Scientist: The target is an SRPBCC family protein from Haliscomenobacter sp.

Target sequence: MDHQNPFPFVLSRLLPHSPAAVFAAWTEPQALAAWWGPASHQTLVQQLDLRPGGFFHYCHQGPDGAQLWGRFEYLDISAPAQLSFINAFSDENRGLVPAPFGMPWPTEMYNVLSLSTEENGHCRMTLQARAHHATPEEEANYLAMVGSMVQSFGQTFDRLEGYLGLGGSGIPGLR

Starting minibinder: VKLRFINKMSPEARDIFLRRFRKLRKALREARRRGDKRGTRKAIAALRYLFYFFGLPYYYDYYLE

Every structure and binding outcome discussed here is computed rather than measured. How does F54I, in the binder's third helix, change binding?

Colleague: It is predicted to erode binding. Binder Phe54 rests against target Phe101, Met103, Trp105, Met145 and Met149, while the isoleucine variant has no reliable placement. A smaller, branched side chain probably cannot fill this aromatic and methionine-rich patch as the ring does.

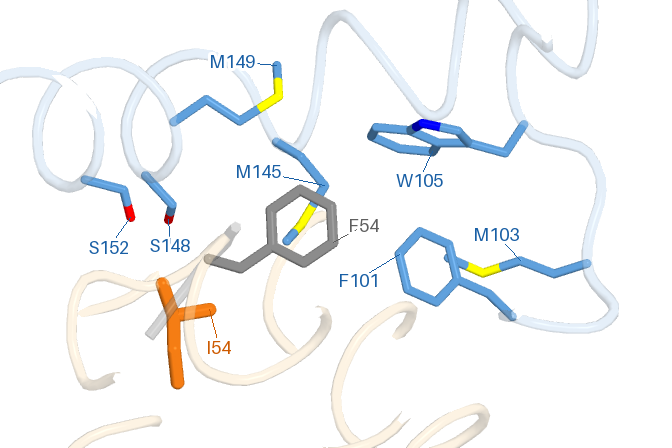
F54I, with the old side chain gray, the new one orange, and target residues including Phe101, Trp105 and Met149 blue. Here and below, any dashes link polar atoms that lie close in one sampled model; a bond that most other predictions lack is treated as absent in the text.

Scientist: Is the R41L variant, also in helix 3, better, worse or the same as the parent sequence?

Colleague: Far better in the prediction, so R41L is carried forward. Binder Arg41 has no steady partner, whereas leucine lies against target Ala66. Its compact, nonpolar side chain likely suits alanine's methyl group better than a long, charged one.

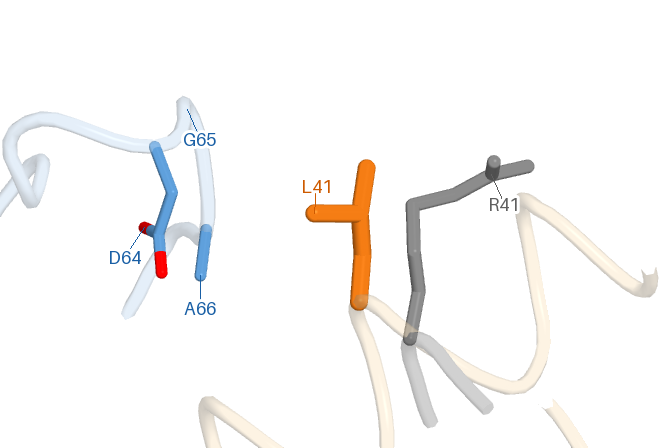
R41L beside target Asp64, Gly65 and Ala66.

Scientist: Does F53E, in the same helix, push affinity up or down?

Colleague: Predicted affinity goes sharply down. Binder Phe53 meets three target rings, Phe89, Phe101 and Phe153, and with glutamate no convincing complex emerges. Taking a negative charge out of water and into those surroundings is probably costly.

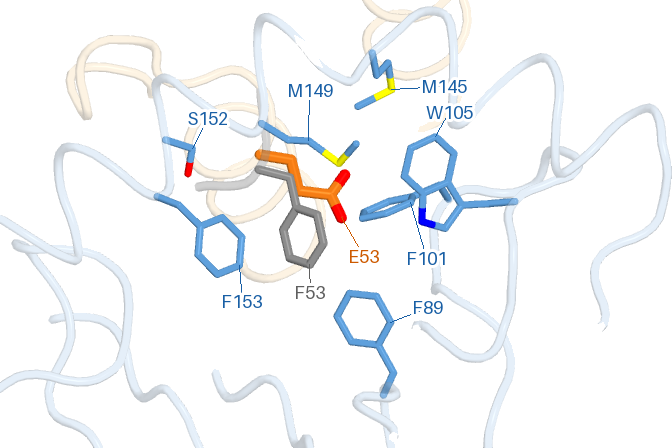
F53E with target Phe89, Phe101 and Phe153.

Scientist: What does F53M do to binding?

Colleague: It greatly weakens modelled binding. Methionine is nonpolar, yet putting it in place of the ring that meets those three target phenylalanines also leaves the binder's position uncertain. Hydrophobicity alone seems insufficient here.

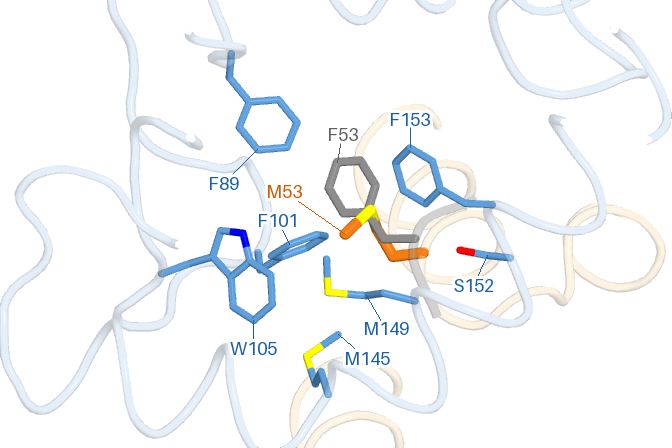
F53M among target Phe89, Phe101, Trp105 and Phe153.

Scientist: How does A46V, midway along helix 3, compare with the parent sequence?

Colleague: It is predicted to bind worse. Both side chains touch target Pro100, but with valine, binder Tyr49 leaves target Pro100 and Phe101 and hydrogen bonds to target His60. The extra bulk may shift the helix against that target loop, at a cost that new contacts elsewhere don't repay.

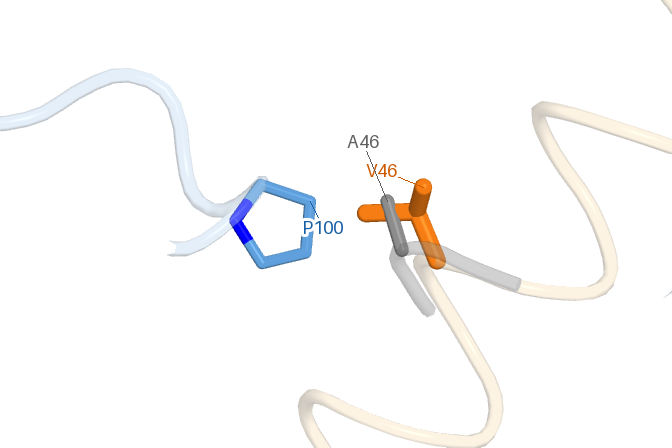
A46V next to target Pro100.

Scientist: Which way does L50I, one turn along, move affinity?

Colleague: Far down, by the prediction. Binder Leu50 leans on target Phe101, and the isoleucine variant cannot be placed with confidence. The two residues are the same size, so shape is the likely issue: isoleucine branches closer to the backbone.

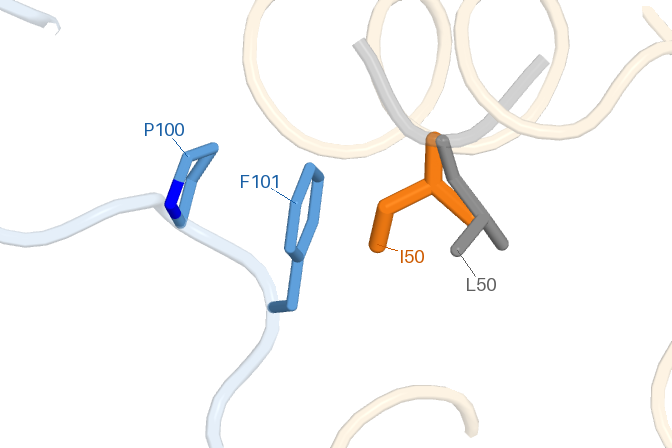
L50I with target Pro100 and Phe101.

Scientist: Briefly, how does F54H change binding?

Colleague: It severely erodes predicted binding. In the parent sequence, Phe54 contacts target Phe101, Trp105, Met145 and Met149, and its backbone hydrogen bonds to target Ser152. Histidine yields no dependable arrangement. It offers a ring, but a smaller, polar one. Together with F54I, this suggests the patch needs both a broad face and nonpolar character.

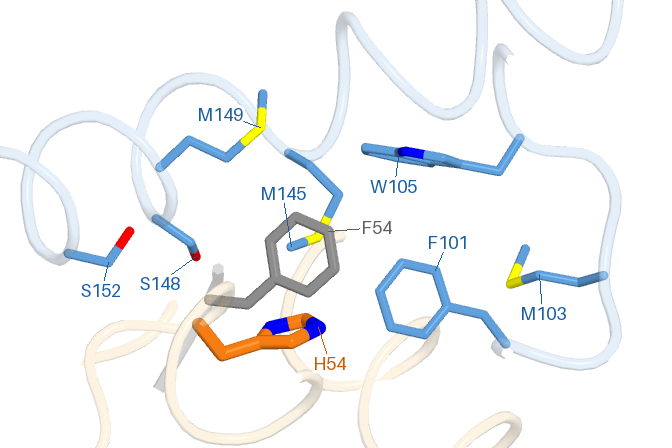
F54H amid target Phe101, Trp105, Met145 and Met149.

Scientist: Is Y49M, in helix 3, better, worse or the same?

Colleague: Far worse, as modelled. Binder Tyr49 touches target Leu68, Phe89, Pro100 and Phe101, and hydrogen bonds to the backbone of target Trp69. Methionine gives up that bond and the proline contact, while binder Tyr52, Phe53 and Phe54 all see their contacts altered. The penalty may reflect this wider rearrangement more than any single interaction.

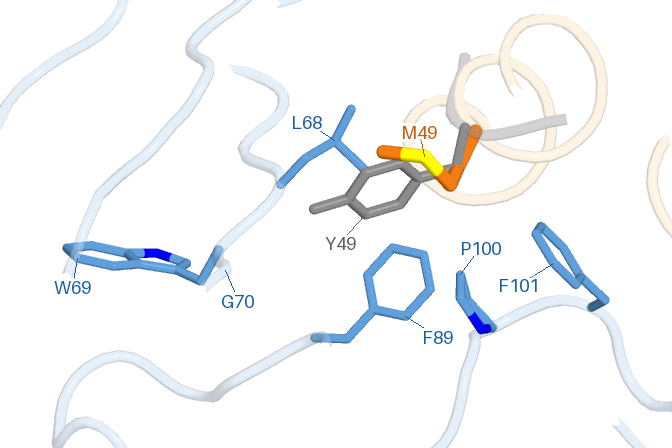
Y49M with target Leu68, Trp69, Phe89 and Pro100.

Scientist: Does I16Y, in helix 2, raise or lower affinity?

Colleague: It lowers computed affinity a great deal. Tyrosine keeps isoleucine's contacts with target Met103 and Met145 and adds Trp105 and Asn141. However, binder Arg20 no longer packs against target Gly102, nor binder Tyr52 against target Phe153. The larger ring may gain its contacts by unsettling the fit elsewhere.

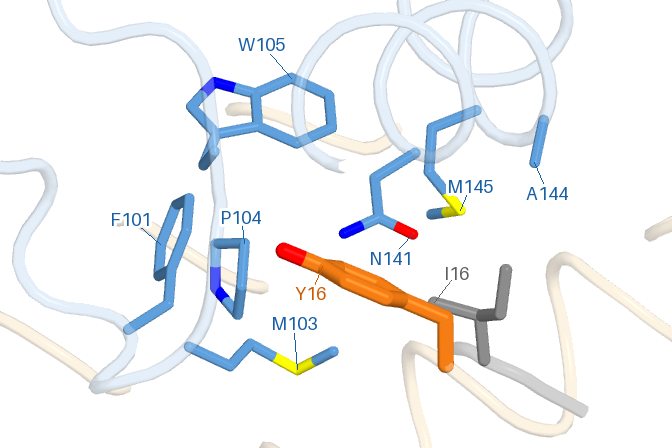
I16Y near target Met103, Trp105, Asn141 and Met145.

Scientist: What effect does I44Y, in helix 3, have?

Colleague: A large loss of binding is predicted. Binder Ile44 sits against target Asp64 and Ala66, and the tyrosine variant has no well-defined bound position. The long, rigid ring may fit poorly where a compact hydrocarbon fits well.

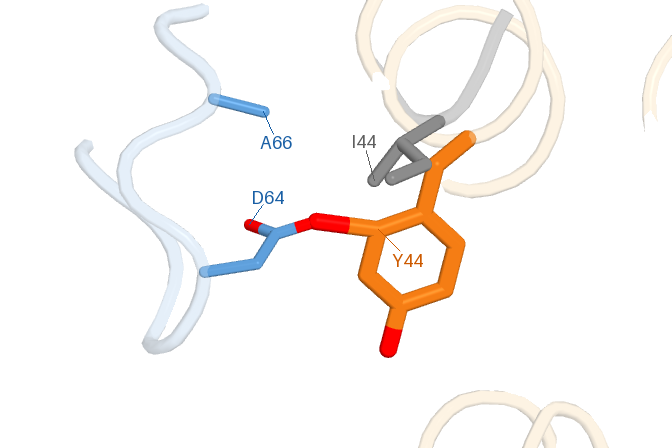
I44Y beside target Asp64 and Ala66.

Scientist: How does R20Y, in helix 2, stand against the parent sequence?

Colleague: It is predicted to bind better, and joins R41L in the parent sequence. Binder Arg20 touches target Gly102 and Met103 and hydrogen bonds to the glycine's backbone. Tyrosine loses that bond but extends the packing to target Pro104, and binder Leu24 now reaches target Phe101. Aromatic rings often lie well against proline, which may outweigh both that lost bond and another from binder Tyr52 to target Thr156.

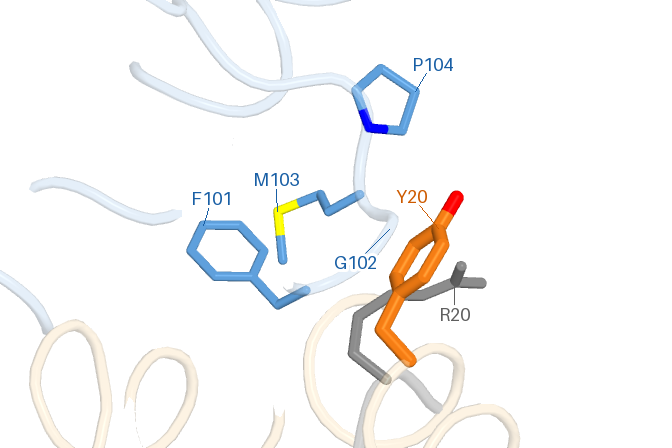
R20Y alongside target Gly102, Met103 and Pro104.

Scientist: Does L50K, in helix 3, send affinity up or down?

Colleague: Down, in the prediction. Lysine retains leucine's contact with target Phe101 and even hydrogen bonds to its backbone. But amid other shifts, binder Ile16 leaves target Met145, and binder Tyr49 loses its bond to target Trp69. One new hydrogen bond probably doesn't pay for a charge in this nonpolar spot.

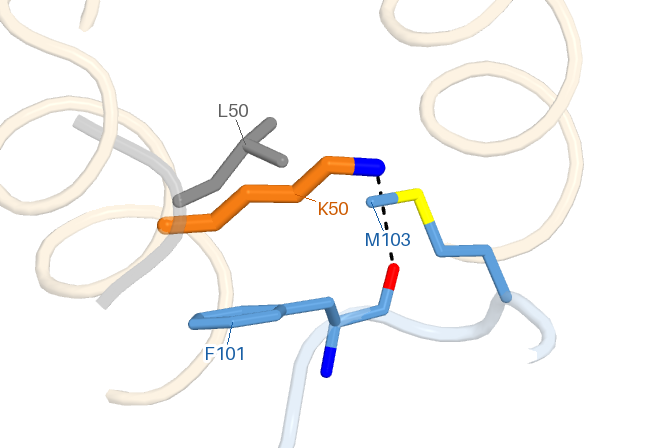
L50K with target Phe101 and Met103.

Scientist: How does F53T alter binding?

Colleague: It leaves predicted binding about as is, and isn't adopted. In the current parent sequence, Phe53 touches target Phe89, Trp105 and Met149. Threonine touches target Phe101 and Trp105, while binder Gly55 gains a backbone hydrogen bond to target Gln155. That may compensate, so a ring seems dispensable here, at least in this sequence.

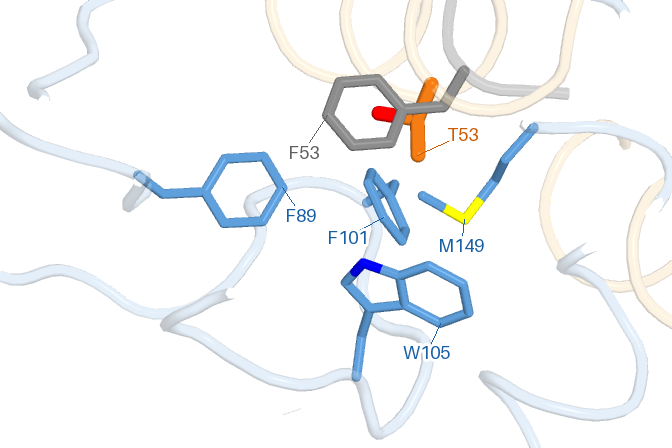
F53T with target Phe89, Phe101, Trp105 and Met149.

Scientist: And is F53I better, worse or the same?

Colleague: Worse, as computed. Isoleucine keeps target Trp105 and Met149 and trades Phe89 for Phe101. Despite some gains elsewhere, binder Glu12 and Ile16 part from target Ala144 and Met145, hinting that helix 2 is less well seated. The local contacts don't explain why threonine is tolerated and isoleucine is not.

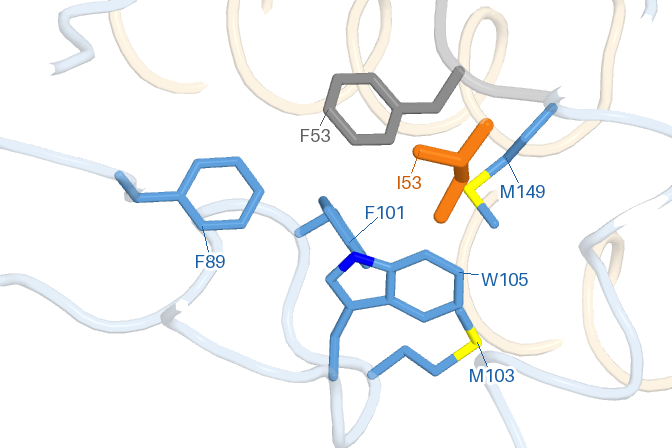
F53I among target Phe89, Phe101, Trp105 and Met149.

Scientist: Which direction does A13I, in helix 2, take affinity?

Colleague: Modelled affinity goes down. Binder Ala13 only grazes target Ala144, Met145 and Ser148. Isoleucine makes firmer contact with the methionine, but binder Ile16 loses it, and binder Glu12 loses the alanine. The added bulk plausibly props its neighbours away from the target helix.

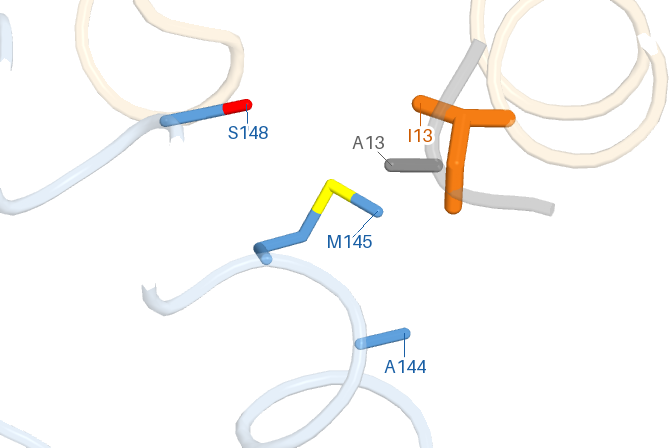
A13I facing target Ala144, Met145 and Ser148.

Scientist: What does P57D, in the loop after helix 3, do to binding?

Colleague: It boosts predicted binding and enters the parent sequence. Binder Pro57 hardly reaches target Gln155, whereas aspartate rests on target Pro38 and hydrogen bonds to target Ser40. A carboxylate is a good partner for serine, and removing proline may also free the loop to settle. Elsewhere, binder Tyr58 picks up target Gln155, and binder Leu41 moves from target Ala66 to Gly65.

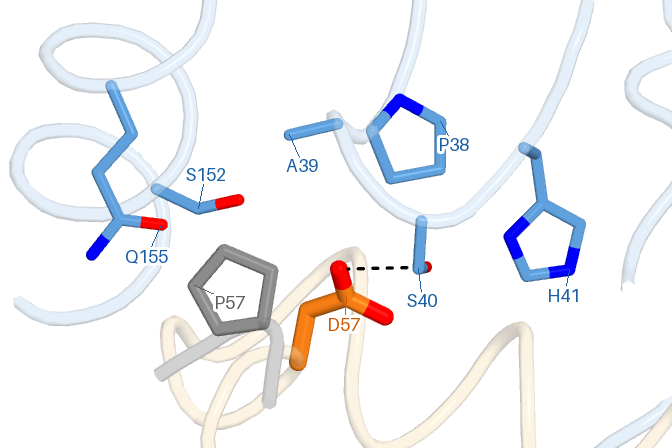
P57D near target Pro38, Ser40 and Gln155.

Scientist: How does Y49Q, in helix 3, compare with that parent sequence?

Colleague: About the same in predicted binding, so tyrosine stays. Glutamine loses the hydrogen bond to target Trp69 but preserves contact with target Leu68, Phe89, Pro100 and Phe101. The bond therefore looks optional. Reaching the proline, which methionine fails to do, may matter more, though the two variants have different parent sequences.

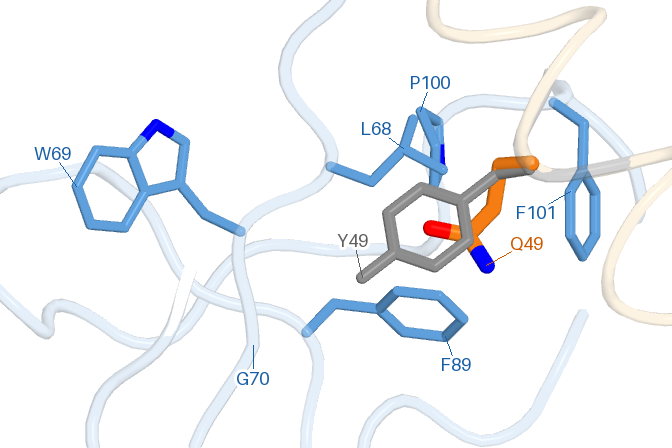
Y49Q with target Leu68, Trp69, Phe89, Pro100 and Phe101.

Scientist: Does Y58D, in the loop after helix 3, push affinity up or down?

Colleague: Neither direction, it seems from the prediction, and the change isn't kept. Binder Tyr58 touches target Gln155, while aspartate finds no lasting partner. That contact probably contributes little.

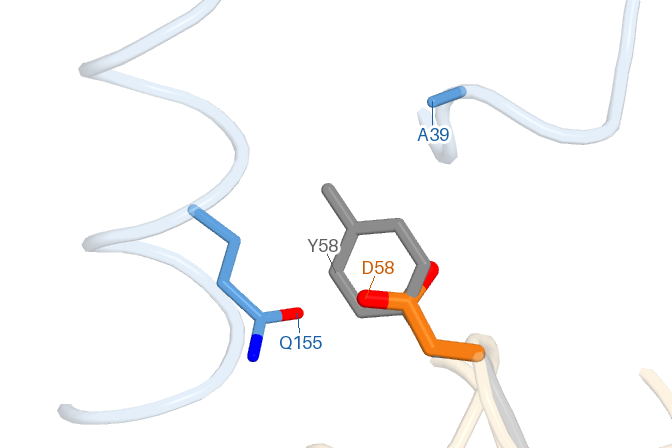
Y58D beside target Ala39 and Gln155.

Scientist: How does I44K, in helix 3, change binding?

Colleague: It is expected to weaken binding greatly. Isoleucine's contacts with target Asp64 and Ala66 vanish, and lysine forms no steady salt bridge with the aspartate. Binder Leu41 and Ala46 also lose target Gly65 and Pro100. As with I44Y, compact nonpolar packing seems to be what counts here.

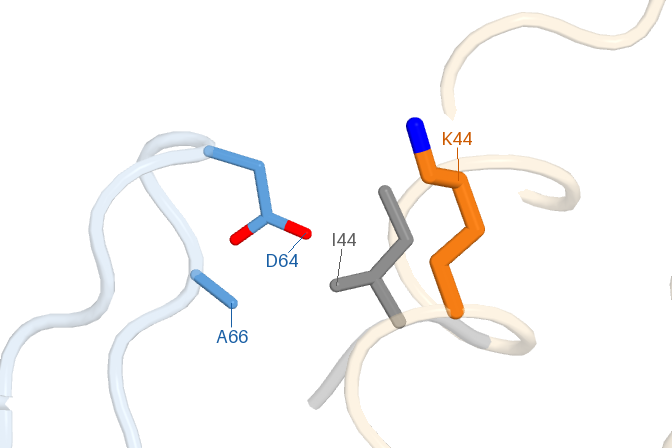
I44K next to target Asp64 and Ala66.

Scientist: Which design is best overall?

Colleague: The one carrying R41L, R20Y and P57D. It is predicted to bind far better than the starting minibinder, with a confidently modelled interface.

Final sequence: VKLRFINKMSPEARDIFLRYFRKLRKALREARRRGDKRGTLKAIAALRYLFYFFGLDYYYDYYLE

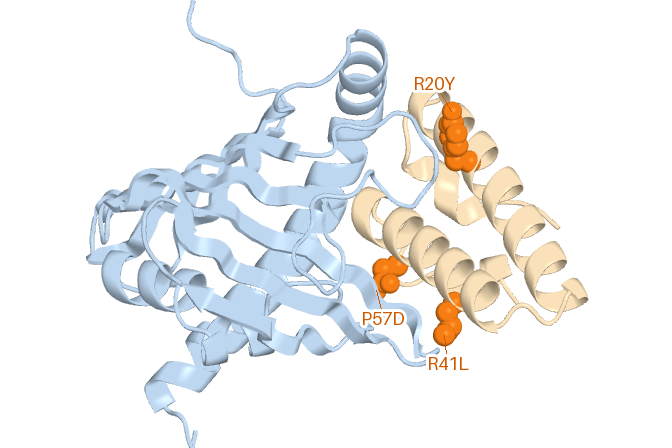
The whole final complex, with the target pale blue, the binder pale orange, and the side chains changed by R20Y, R41L and P57D as orange spheres.

Scientist: What does this target want from a binder?

Colleague: The predictions favor a closely fitted, largely nonpolar face on helix 3. Binder Phe54 supplies a broad ring for the patch around target Trp105, Leu50 meets target Phe101, and Ile44 covers target Asp64 and Ala66. Binder position 49 takes tyrosine or glutamine, both reaching target Leu68, Phe89, Pro100 and Phe101, and position 53 takes phenylalanine or threonine. From helix 2, binder Ile16 bridges target Met103 and Met145.

Around that core, the predictions favor leucine at binder position 41 near target Gly65 and Ala66, tyrosine at 20 along target Gly102 to Pro104, and aspartate at 57 to hydrogen bond with target Ser40.

They argue against extra bulk at binder positions 13, 16, 44 and 46, lysine at 44 or 50, glutamate at 53, and histidine at 54. Even mild-looking changes, such as isoleucine at 50, 53 or 54 and methionine at 49 or 53, lower predicted binding, so side-chain shape appears to matter as much as hydrophobicity.